# Reading an antibody interface with a DUF6197 protein

The starting design is an antibody Fv that sits across helices and adjoining loops of its target, a DUF6197 family protein from Methylobacterium. All structures and binding effects described here are computed, and none has been tested by experiment.

Target sequence: MSDALEQLRASRSLLADPAAWTRETYARDRYGDPVHSAFDEAACWCAYGALERQGASGSSEASEYLRSAALVLFDSWPACVNDDRGHEAVLHMFDRAIELAESQS

Starting design: VH: EVQLVESGGGLVQPGGSLRLSCAASGFTSNVYQAHWVRQAPGKGLEWVASIWMLTGVASYADSVKGRFTISADTSKNTAYLQMNSLRAEDTAVYYCARDEVLFDDSYYHYSLPAYWGQGTLVTVSS VL: DIQMTQSPSSLSASVGDRVTITCRASQSISRWLAWYQQKPGKAPKLLIYSTSTLQSGVPSRFSGSRSGTDFTLTISSLQPEDFATYYCQQNVGRPPRITFGQGTKVEIK

Predicted structure:
Amino acid sequence: MSDALEQLRASRSLLADPAAWTRETYARDRYGDPVHSAFDEAACWCAYGALERQGASGSSEASEYLRSAALVLFDSWPACVNDDRGHEAVLHMFDRAIELAESQS
Amino acid sequence: EVQLVESGGGLVQPGGSLRLSCAASGFTSNVYQAHWVRQAPGKGLEWVASIWMLTGVASYADSVKGRFTISADTSKNTAYLQMNSLRAEDTAVYYCARDEVLFDDSYYHYSLPAYWGQGTLVTVSS
Amino acid sequence: DIQMTQSPSSLSASVGDRVTITCRASQSISRWLAWYQQKPGKAPKLLIYSTSTLQSGVPSRFSGSRSGTDFTLTISSLQPEDFATYYCQQNVGRPPRITFGQGTKVEIK
């Protein structure tokens, strides 16, 4: 399993609970304050924040799969999908990114 | 160093077809967009199409949808533009470009055509 | 779609002059605007990205600034090699489309 596929699956799993998802910043602590996505204090993440927590940078293959999924499904960027379309759309976007990554393996 | 080399331009009659190539070297990864941007004689820059090199997912300007197809061969680090049903207004220098790796890891990602080839001339004329 | 309107379409200036070119976005694009220089017969060259960040190797006489949706490229002391056409560029809109301004031709007197 590629690093990208592992990172996408771990991010999807992290975000499965709506309480673990947020908008407008990479991550928030339990008080709702912005925090670095990799910190122990982080309690919820946006789409990119979840990937960053899994070690995937914005220039990573995982992030490119996510950007491709956003384009295919929503003709949009992942950050816009996250903030404008919400949690269900983010999960759909990750599921498509995983499909794209699986087809490359 | 990063280099982009376009090829495949030439003279073609209206309704004809042409395939442009953009070979890239000096990149260590295919995690970027490739772009085609054209410039008609004496005119400004016009974006034509983009493709994510890793996934092959593409987007097109309205003026070329249904006529042009952008594609990628990741094994050769090469992007292609298949141009069908060519018209006189497609006459232009066609540039390929690739994104900058470290442009910005901000919340809103966007395309930054940072590396450009020399251009290849396409002339559509009777 | 987001439209980028450049002004002026052309200008003439002397070596040493301060030159200002503006680009107006039809809606907010935050700071995500780039400037390109193109000399006759050559490919565009990235000068500035994210409004004000100079690309490596670009002389410090070039600078960029923003006020709302208005963006400015400034050349503090025009040099002979600055004869070129300048373009702004964005793609923050939805859907993600690359849009260039129409260009500003700078002619040296």
């Amino acid at each position: 399993m590629s690093d990208a596929l592992e990172q996408l699956r771990a991010s999807r799993s992290l975000l499965a609970d709506p309480a673990a998802w947020t908008r407008e910043t990479y991550a928030r602590d339990r008080y709702g304050d912005p925090v670095h996505s990799a910190f122990d204090e982080a309690a919820c993440w946006c789409a990119y924040g979840a990937l960053e927590r899994q070690g995937a940078s914005g220039s990573s293959e995982a992030s490119e799969y996510l950007r491709s999924a956003a384009l295919v499904l929503f003709d949009s960027w992942p950050a816009c999908v996250n903030d404008d379309r919400g949690h269900e759309a983010v999960l759909h976007m990750f599921d498509r990114a995983i499909e794209l990554a699986e087809s490359q393996s | 160093e990063v280099q982009l080399v376009e090829s495949g331009g030439g003279l073609v009659q209206p309704g004809g077809s042409l395939r442009l190539s953009c070979a890239a070297s000096g990149f260590t990864s295919n995690v970027y967009q490739a772009h085609w941007v054209r410039q008609a004689p004496g005119k400004g820059l016009e974006w034509v199409a983009s493709i994510w090199m890793l996934t092959g997912v593409a987007s097109y300007a309205d003026s070329v949808k249904g006529r042009f197809t952008i594609s990628a061969d990741t094994s050769k680090n090469t992007a292609y533009l298949q141009m069908n049903s060519l018209r006189a207004e497609d006459t232009a220098v066609y540039y390929c470009a690739r994104d900058e790796v470290l442009f910005d890891d901000s919340y809103y990602h966007y395309s930054l055509p940072a590396y450009w080839g020399q251009g290849t001339l396409v002339t559509v004329s009777s | 779609d987001i439209q980028m309107t450049q002004s002026p379409s052309s200008l003439s200036a002397s070596v040493g002059d301060r030159v200002t070119i503006t680009c107006r976005a039809s809606q907010s694009i935050s700071r995500w605007l780039a400037w390109y220089q193109q000399k006759p017969g050559k490919a565009p060259k990235l000068l500035i990205y994210s409004t004000s960040t100079l690309q490596s190797g670009v002389p410090s006489r070039f600078s960029g600034s923003r006020s709302g949706t208005d963006f400015t490229l400034t050349i503090s002391s025009l040099q002979p090699e600055d004869f070129a056409t300048y373009y702004c560029q964005q793609n923050v809109g939805r859907p993600p489309r690359i849009t260039f301004g129409q260009g500003t031709k700078v002619e040296i007197k």

HC and LC mark the antibody's heavy and light chains, each numbered sequentially. CDR-H1 and CDR-H2 lie along the target helix spanning Glu61 to Val72. CDR-H3 reaches the target's Glu24 loop, Tyr48 and Ala79, while CDR-L3 meets its Asp75, Trp77 and Asp84. Each round makes one substitution in the running best, initially the starting design.

## CDR-H2 along the helix

Q: In round 1, what does changing HC Val57 to Leu do?

A: Predicted binding is greatly reduced. Valine rests against target Ser68, Leu71 and Val72, whereas the leucine variant cannot be placed reliably on the target. This patch may have no room for a longer side chain.

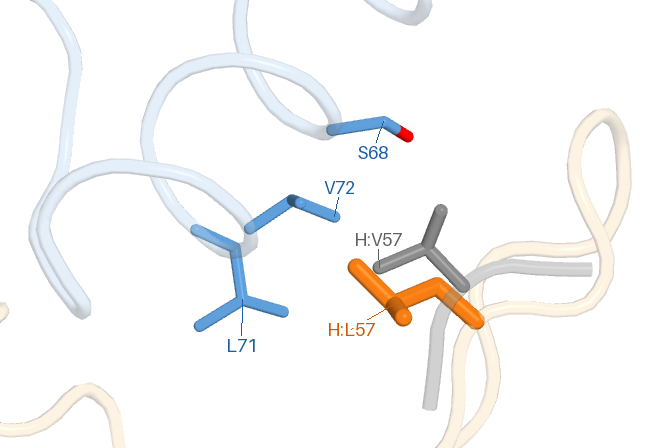
HC Val57 to Leu, with the old side chain gray, the new one orange, and target Ser68, Leu71 and Val72 blue. In every panel, a dashed line is a polar contact in that particular model; only those that persist from model to model count as bonds in the text.

Q: How does HC Thr55 to Asn fare in round 2?

A: It ranks far lower. Threonine touches target Tyr65 and Ser68 and hydrogen-bonds to the serine, but asparagine yields no dependable bound model. Both can hydrogen-bond, so threonine's compact, branched shape may be what matters.

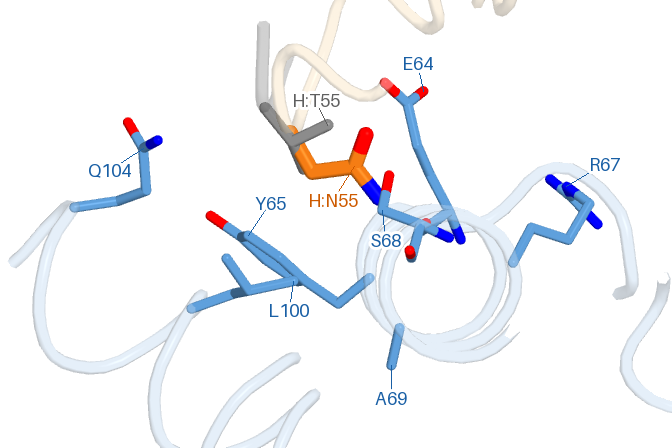
HC Thr55 to Asn, overlaid on the earlier pose near target Glu64, Tyr65, Arg67 and Ser68.

## CDR-H3 and CDR-L3

Q: Round 3 takes HC Tyr107 to Leu. What follows?

A: Predicted binding is essentially unchanged, and tyrosine stays. Leucine keeps contact with target Glu24, Thr25 and Tyr26, but gives up Cys46, Ala79 and the hydrogen bonds to Asp83 and the Glu24 backbone. Covering the loop may count for more than those bonds.

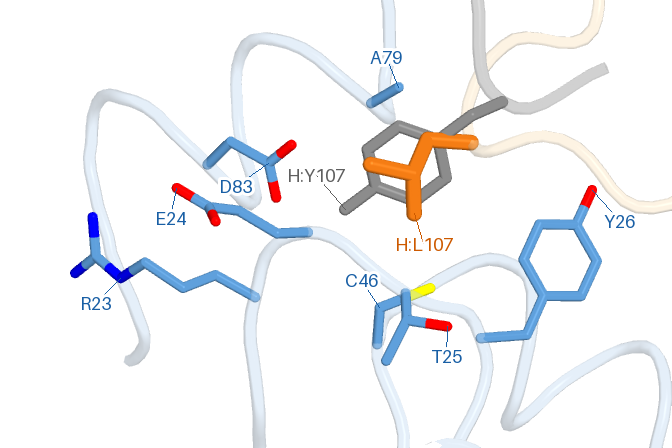
HC Tyr107 to Leu near target Glu24, Thr25, Tyr26 and Asp83.

Q: What happens in round 4, with LC Val92 to Asp?

A: Predicted binding is improved, making this the running best. Either side chain only grazes target Trp77. Next door, however, the LC Gly93 backbone gains hydrogen bonds to target Ser76 and the Trp77 backbone, while HC Tyr107 loses contact with target Cys46. The benefit may be indirect, arising from how CDR-L3 settles.

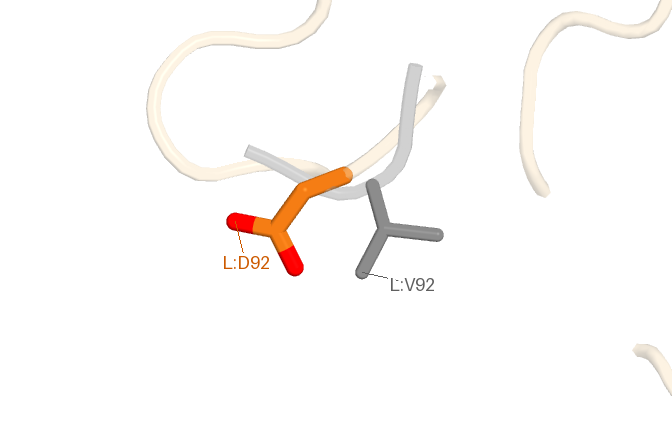
LC Val92 to Asp, with no target residue near enough to draw.

Q: Does HC Tyr108 to Phe make a difference in round 5?

A: The variant ranks about level and is not kept. Tyrosine only brushes target Trp77 in the running best, while phenylalanine lies against target Ala79. HC Tyr107 gains contacts with target Tyr48, Ala56 and Ser57, but LC Gly93 loses its backbone bond to target Trp77, so the changes may cancel.

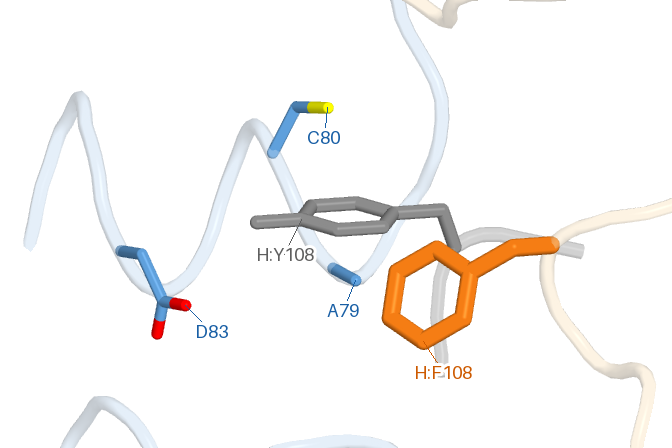
HC Tyr108 to Phe beside target Ala79, Cys80 and Asp83.

Q: Round 6 changes HC His109 to Glu. How does it compare?

A: This substitution is expected to enhance affinity and is carried forward. Histidine only skims target Trp77. Glutamate fits against both Trp77 and Tyr48 of the target, hydrogen-bonding to Tyr48 and the Ala79 backbone. A carboxylate can accept bonds from a hydroxyl and a backbone amide, which probably suits this site. HC Tyr107 also gains contact with target Thr25 and Cys46.

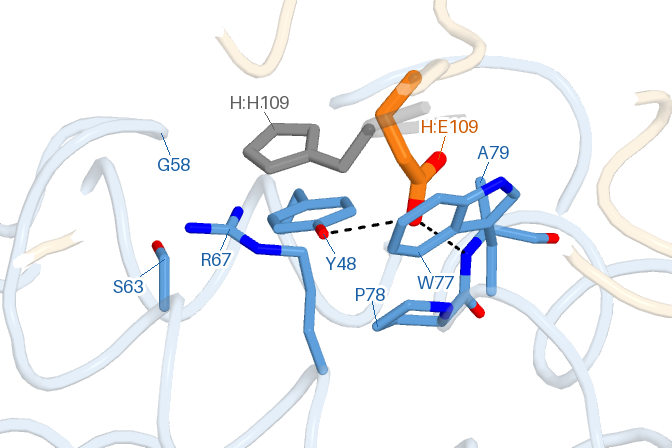
HC His109 to Glu among target Tyr48, Trp77 and Ala79.

Q: What if round 7 returns LC Asp92 to Val?

A: Predicted affinity is about the same, so aspartate remains. A glancing contact with target Cys80 gives way to one with Trp77, and LC Gly93 loses its backbone bond to that tryptophan. Aspartate's earlier advantage is not evident with HC Glu109 present, and the contacts do not say why.

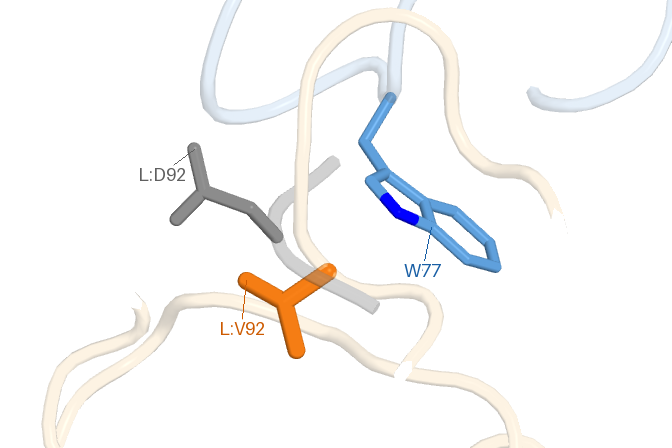
LC Asp92 to Val near target Trp77.

Q: In round 8, what comes of LC Pro95 to Arg?

A: The variant is a better predicted binder and becomes the running best. Arginine preserves proline's contact with target Asp75 and adds a salt bridge to it, a plausible source of the gain. Nearby, the LC Arg94 backbone gains a hydrogen bond to target Ser76, while LC Gly93 loses its bond to target Trp77.

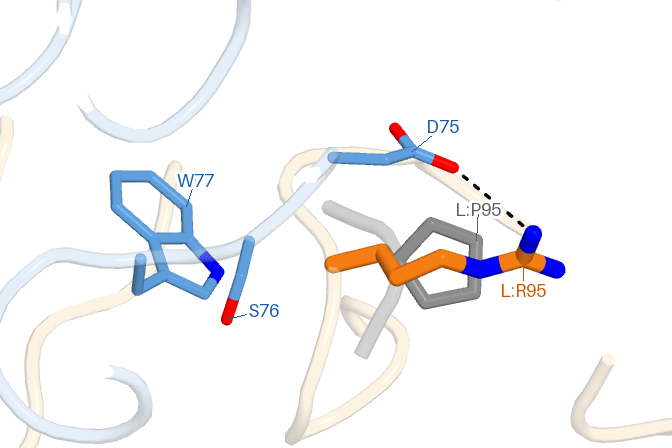
LC Pro95 to Arg beside target Asp75, Ser76 and Trp77.

Q: Where does HC Glu109 to Pro rank in round 9?

A: It ranks far lower. Proline still touches target Trp77, but the hydrogen bonds to target Tyr48 and Ala79 disappear, along with the packing against Tyr48. New backbone bonds elsewhere apparently cannot make up for the missing carboxylate.

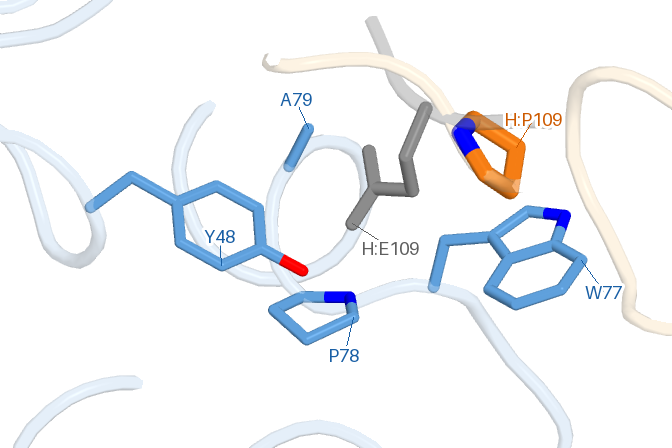
HC Glu109 to Pro with target Tyr48, Trp77, Pro78 and Ala79.

Q: Round 10 brings LC Pro96 to Arg. What is the effect?

A: Predicted affinity is much lower. Like proline, arginine contacts target Leu71, Ser76 and Trp77, and it adds a hydrogen bond to the Ser76 backbone. However, LC Arg95 loses its salt bridge to target Asp75. Proline's rigid ring may hold the loop in a shape that positions its neighbor.

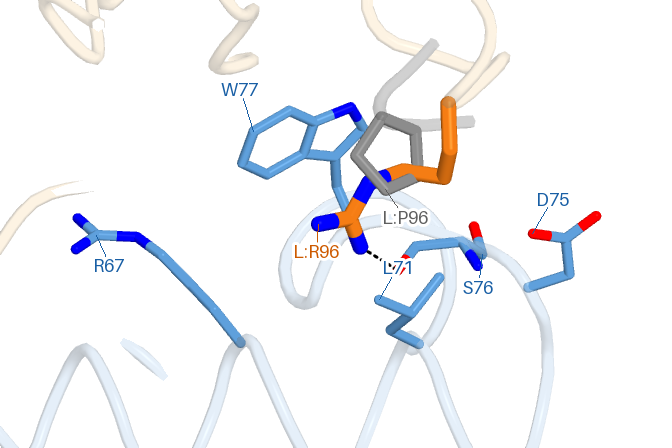
LC Pro96 to Arg near target Leu71, Asp75, Ser76 and Trp77.

## The heavy chain around target Glu64 and Trp77

Q: What does round 11 show for HC Ala58 to Arg?

A: Predicted binding is reduced. Alanine makes marginal contact with target Leu71, and arginine finds no lasting partner. The backbones of HC Tyr32 and HC Leu54 lose hydrogen bonds to target Glu64, and HC Val31 leaves target Ser59, suggesting that the bulkier residue unsettles nearby loops.

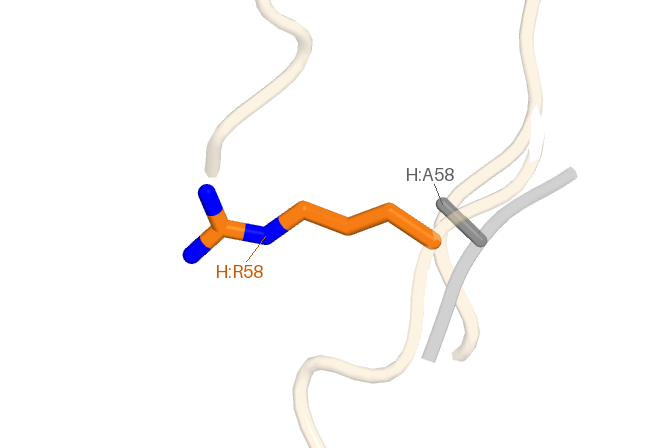
HC Ala58 to Arg, with no target residue within drawing range.

Q: How does the design respond to HC Leu54 to Arg in round 12?

A: It becomes a much poorer predicted binder. Leucine lies across target Glu61, Glu64 and Tyr65. Arginine forms a salt bridge with Glu61 but stops packing against the other two, and CDR-H1 loses contacts too. An added charge pair seems a poor trade for that nonpolar fit.

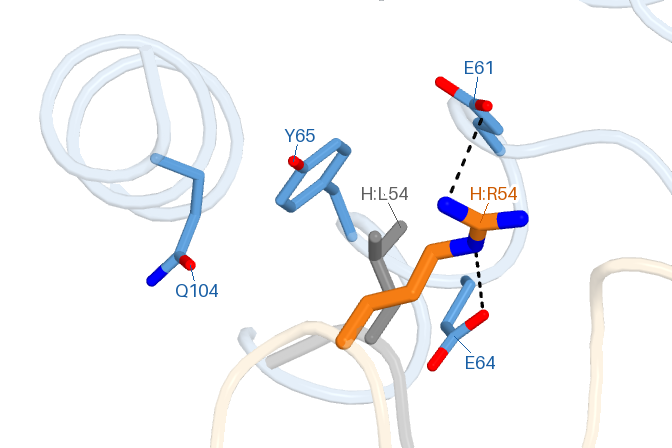
HC Leu54 to Arg facing target Glu61, Glu64, Tyr65 and Gln104.

Q: And HC Leu54 to Tyr, in round 13?

A: This is expected to reduce affinity sharply. Tyrosine keeps contact with target Glu61 and Tyr65 and hydrogen-bonds to Glu61, but loses both the packing and the backbone bond at Glu64. Both replacements give up packing there, which suggests that leucine's shape matters.

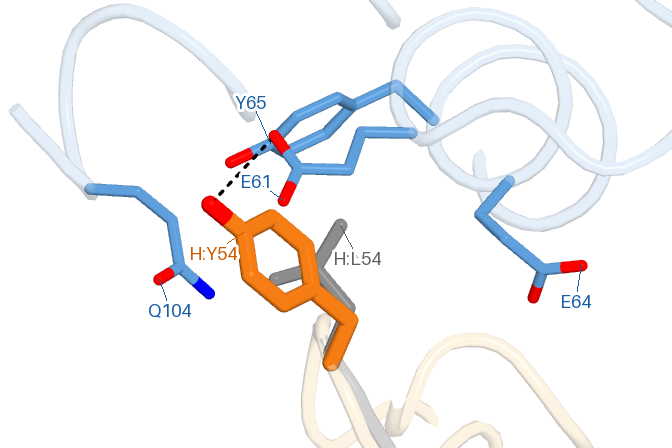
HC Leu54 to Tyr facing target Glu61, Glu64, Tyr65 and Gln104.

Q: Round 14 switches HC Tyr110 to Glu. What results?

A: Predicted affinity is lower. Neither residue does more than brush target Trp77, but HC Tyr108 loses a hydrogen bond it now makes to target Asp83. HC Tyr110 may therefore help by supporting the shape of CDR-H3.

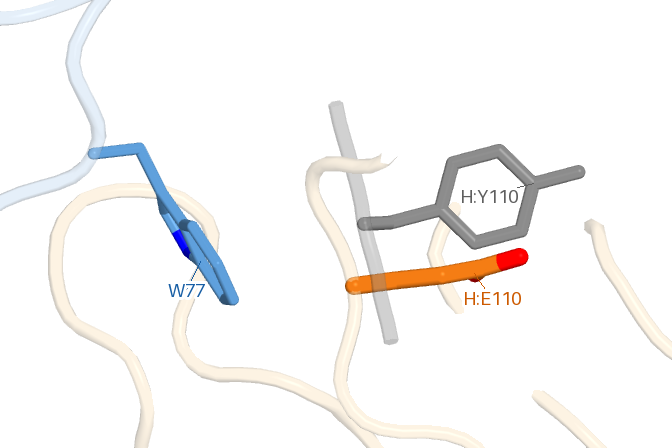
HC Tyr110 to Glu near target Trp77.

Q: What about HC Val31 to Arg in round 15?

A: Predicted binding is roughly unchanged, and valine is retained. Valine contacts target Ser59, Ser60, Glu61 and Glu64. Arginine touches both glutamates, bonds to the serine backbones and forms a salt bridge with Glu64. Losses may offset this: HC Leu54 drops its backbone bond to target Glu64, and HC Tyr107 no longer rests against target Glu24 and Thr25.

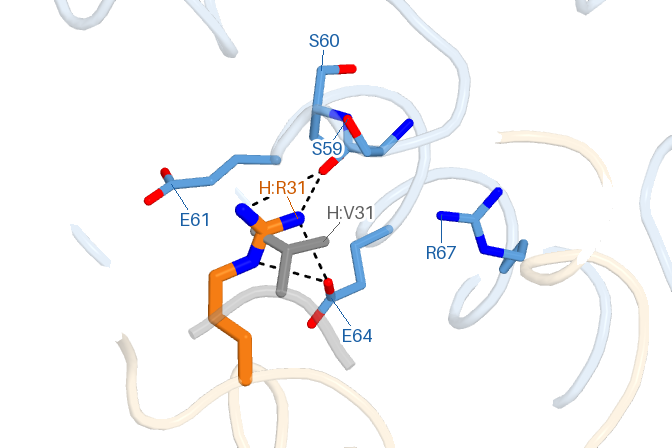
HC Val31 to Arg alongside target Ser59, Ser60, Glu61 and Glu64.

Q: Round 16 converts HC Trp52 to Phe. How does it fare?

A: It ranks higher and takes over as the running best. Phenylalanine keeps tryptophan's contacts with target Glu64, Arg67 and Trp77 and adds Ser68 and Leu71, while HC Val101 now reaches target Trp77. The smaller ring may let the surfaces sit closer, outweighing backbone bonds lost at HC Leu54 and LC Arg94.

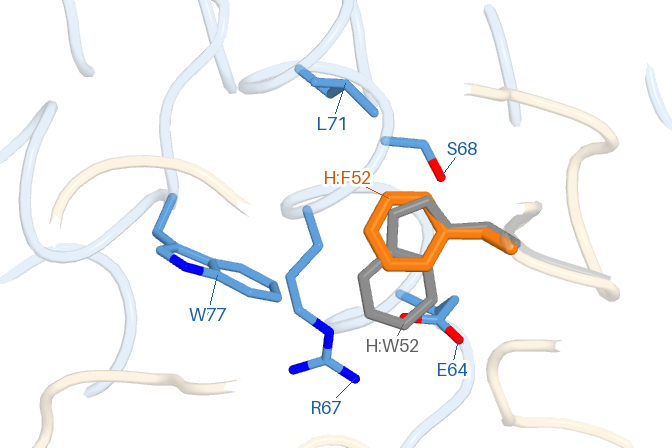
HC Trp52 to Phe among target Glu64, Arg67, Ser68, Leu71 and Trp77.

Q: In round 17, what does HC Glu109 to Phe do?

A: Predicted binding is reduced. The ring meets target Arg67 and Trp77 but cannot make glutamate's hydrogen bonds to Tyr48 and Ala79. HC Val101 loses its packing, and HC Tyr108 its bond to target Asp83. Together with histidine and proline, this points to a need for a well-placed hydrogen-bond acceptor.

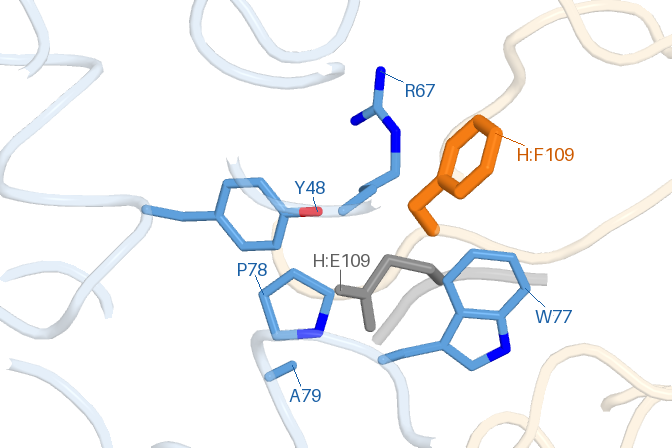
HC Glu109 to Phe with target Tyr48, Arg67, Trp77 and Ala79.

Q: How does HC Tyr32 to Lys compare in round 18?

A: The variant is a poorer predicted binder. Tyrosine's backbone hydrogen-bonds to target Glu64, whereas lysine holds no consistent contact. HC Leu54 also loses packing against target Glu64, and HC Val101 against target Arg67 and Trp77. The aromatic ring may brace the surrounding loops.

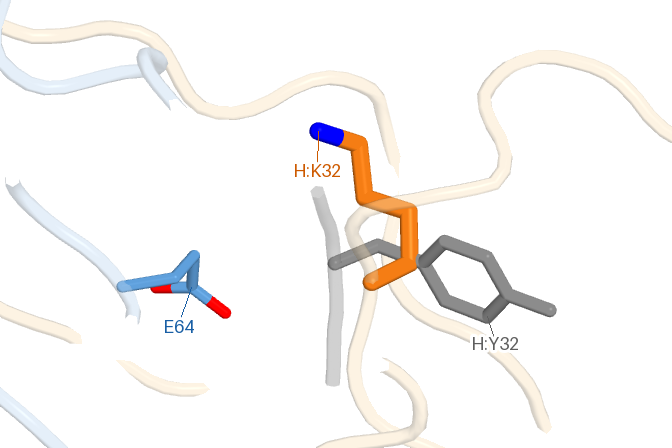
HC Tyr32 to Lys near target Glu64.

## The interface as a whole

The best design overall comes from round 16 and carries LC Val92 to Asp, HC His109 to Glu, LC Pro95 to Arg and HC Trp52 to Phe. It ranks far higher than the start, and its interface is modeled with confidence.

Final design: VH: EVQLVESGGGLVQPGGSLRLSCAASGFTSNVYQAHWVRQAPGKGLEWVASIFMLTGVASYADSVKGRFTISADTSKNTAYLQMNSLRAEDTAVYYCARDEVLFDDSYYEYSLPAYWGQGTLVTVSS VL: DIQMTQSPSSLSASVGDRVTITCRASQSISRWLAWYQQKPGKAPKLLIYSTSTLQSGVPSRFSGSRSGTDFTLTISSLQPEDFATYYCQQNDGRRPRITFGQGTKVEIK

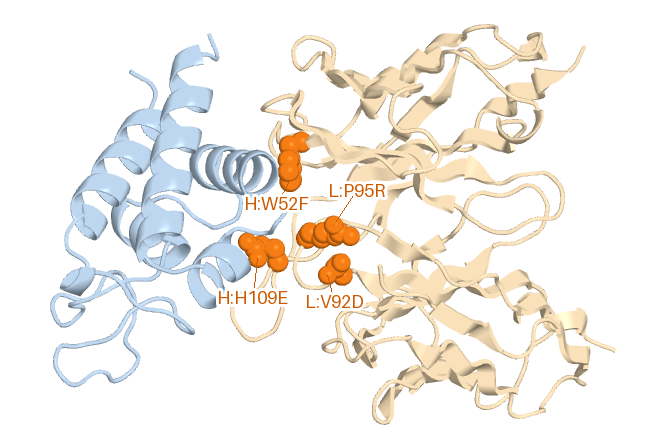
The final complex, with the target pale blue, the antibody pale orange, and side chains that differ from the start as orange spheres.

Along the target's Glu61 to Val72 helix, the predictions favor closely fitting, mostly nonpolar side chains: HC Phe52, HC Leu54 and HC Val57, with HC Thr55 bonding to target Ser68. Around target Trp77, they favor charged residues with specific partners. HC Glu109 accepts hydrogen bonds from target Tyr48 and Ala79, LC Arg95 pairs with target Asp75, and LC Arg94, never varied, pairs with target Asp84.

HC positions 31, 107 and 108 tolerate the substitutions tried, and the benefit of LC Asp92 appears to depend on context. The predictions argue for keeping LC Pro96 and against the charged replacements tried at HC Tyr32, HC Ala58 and HC Tyr110, which may support loop shape. They also disfavor nonpolar replacements for HC Glu109, asparagine at HC position 55, and larger side chains at HC positions 54 and 57, even when a new salt bridge or hydrogen bond forms.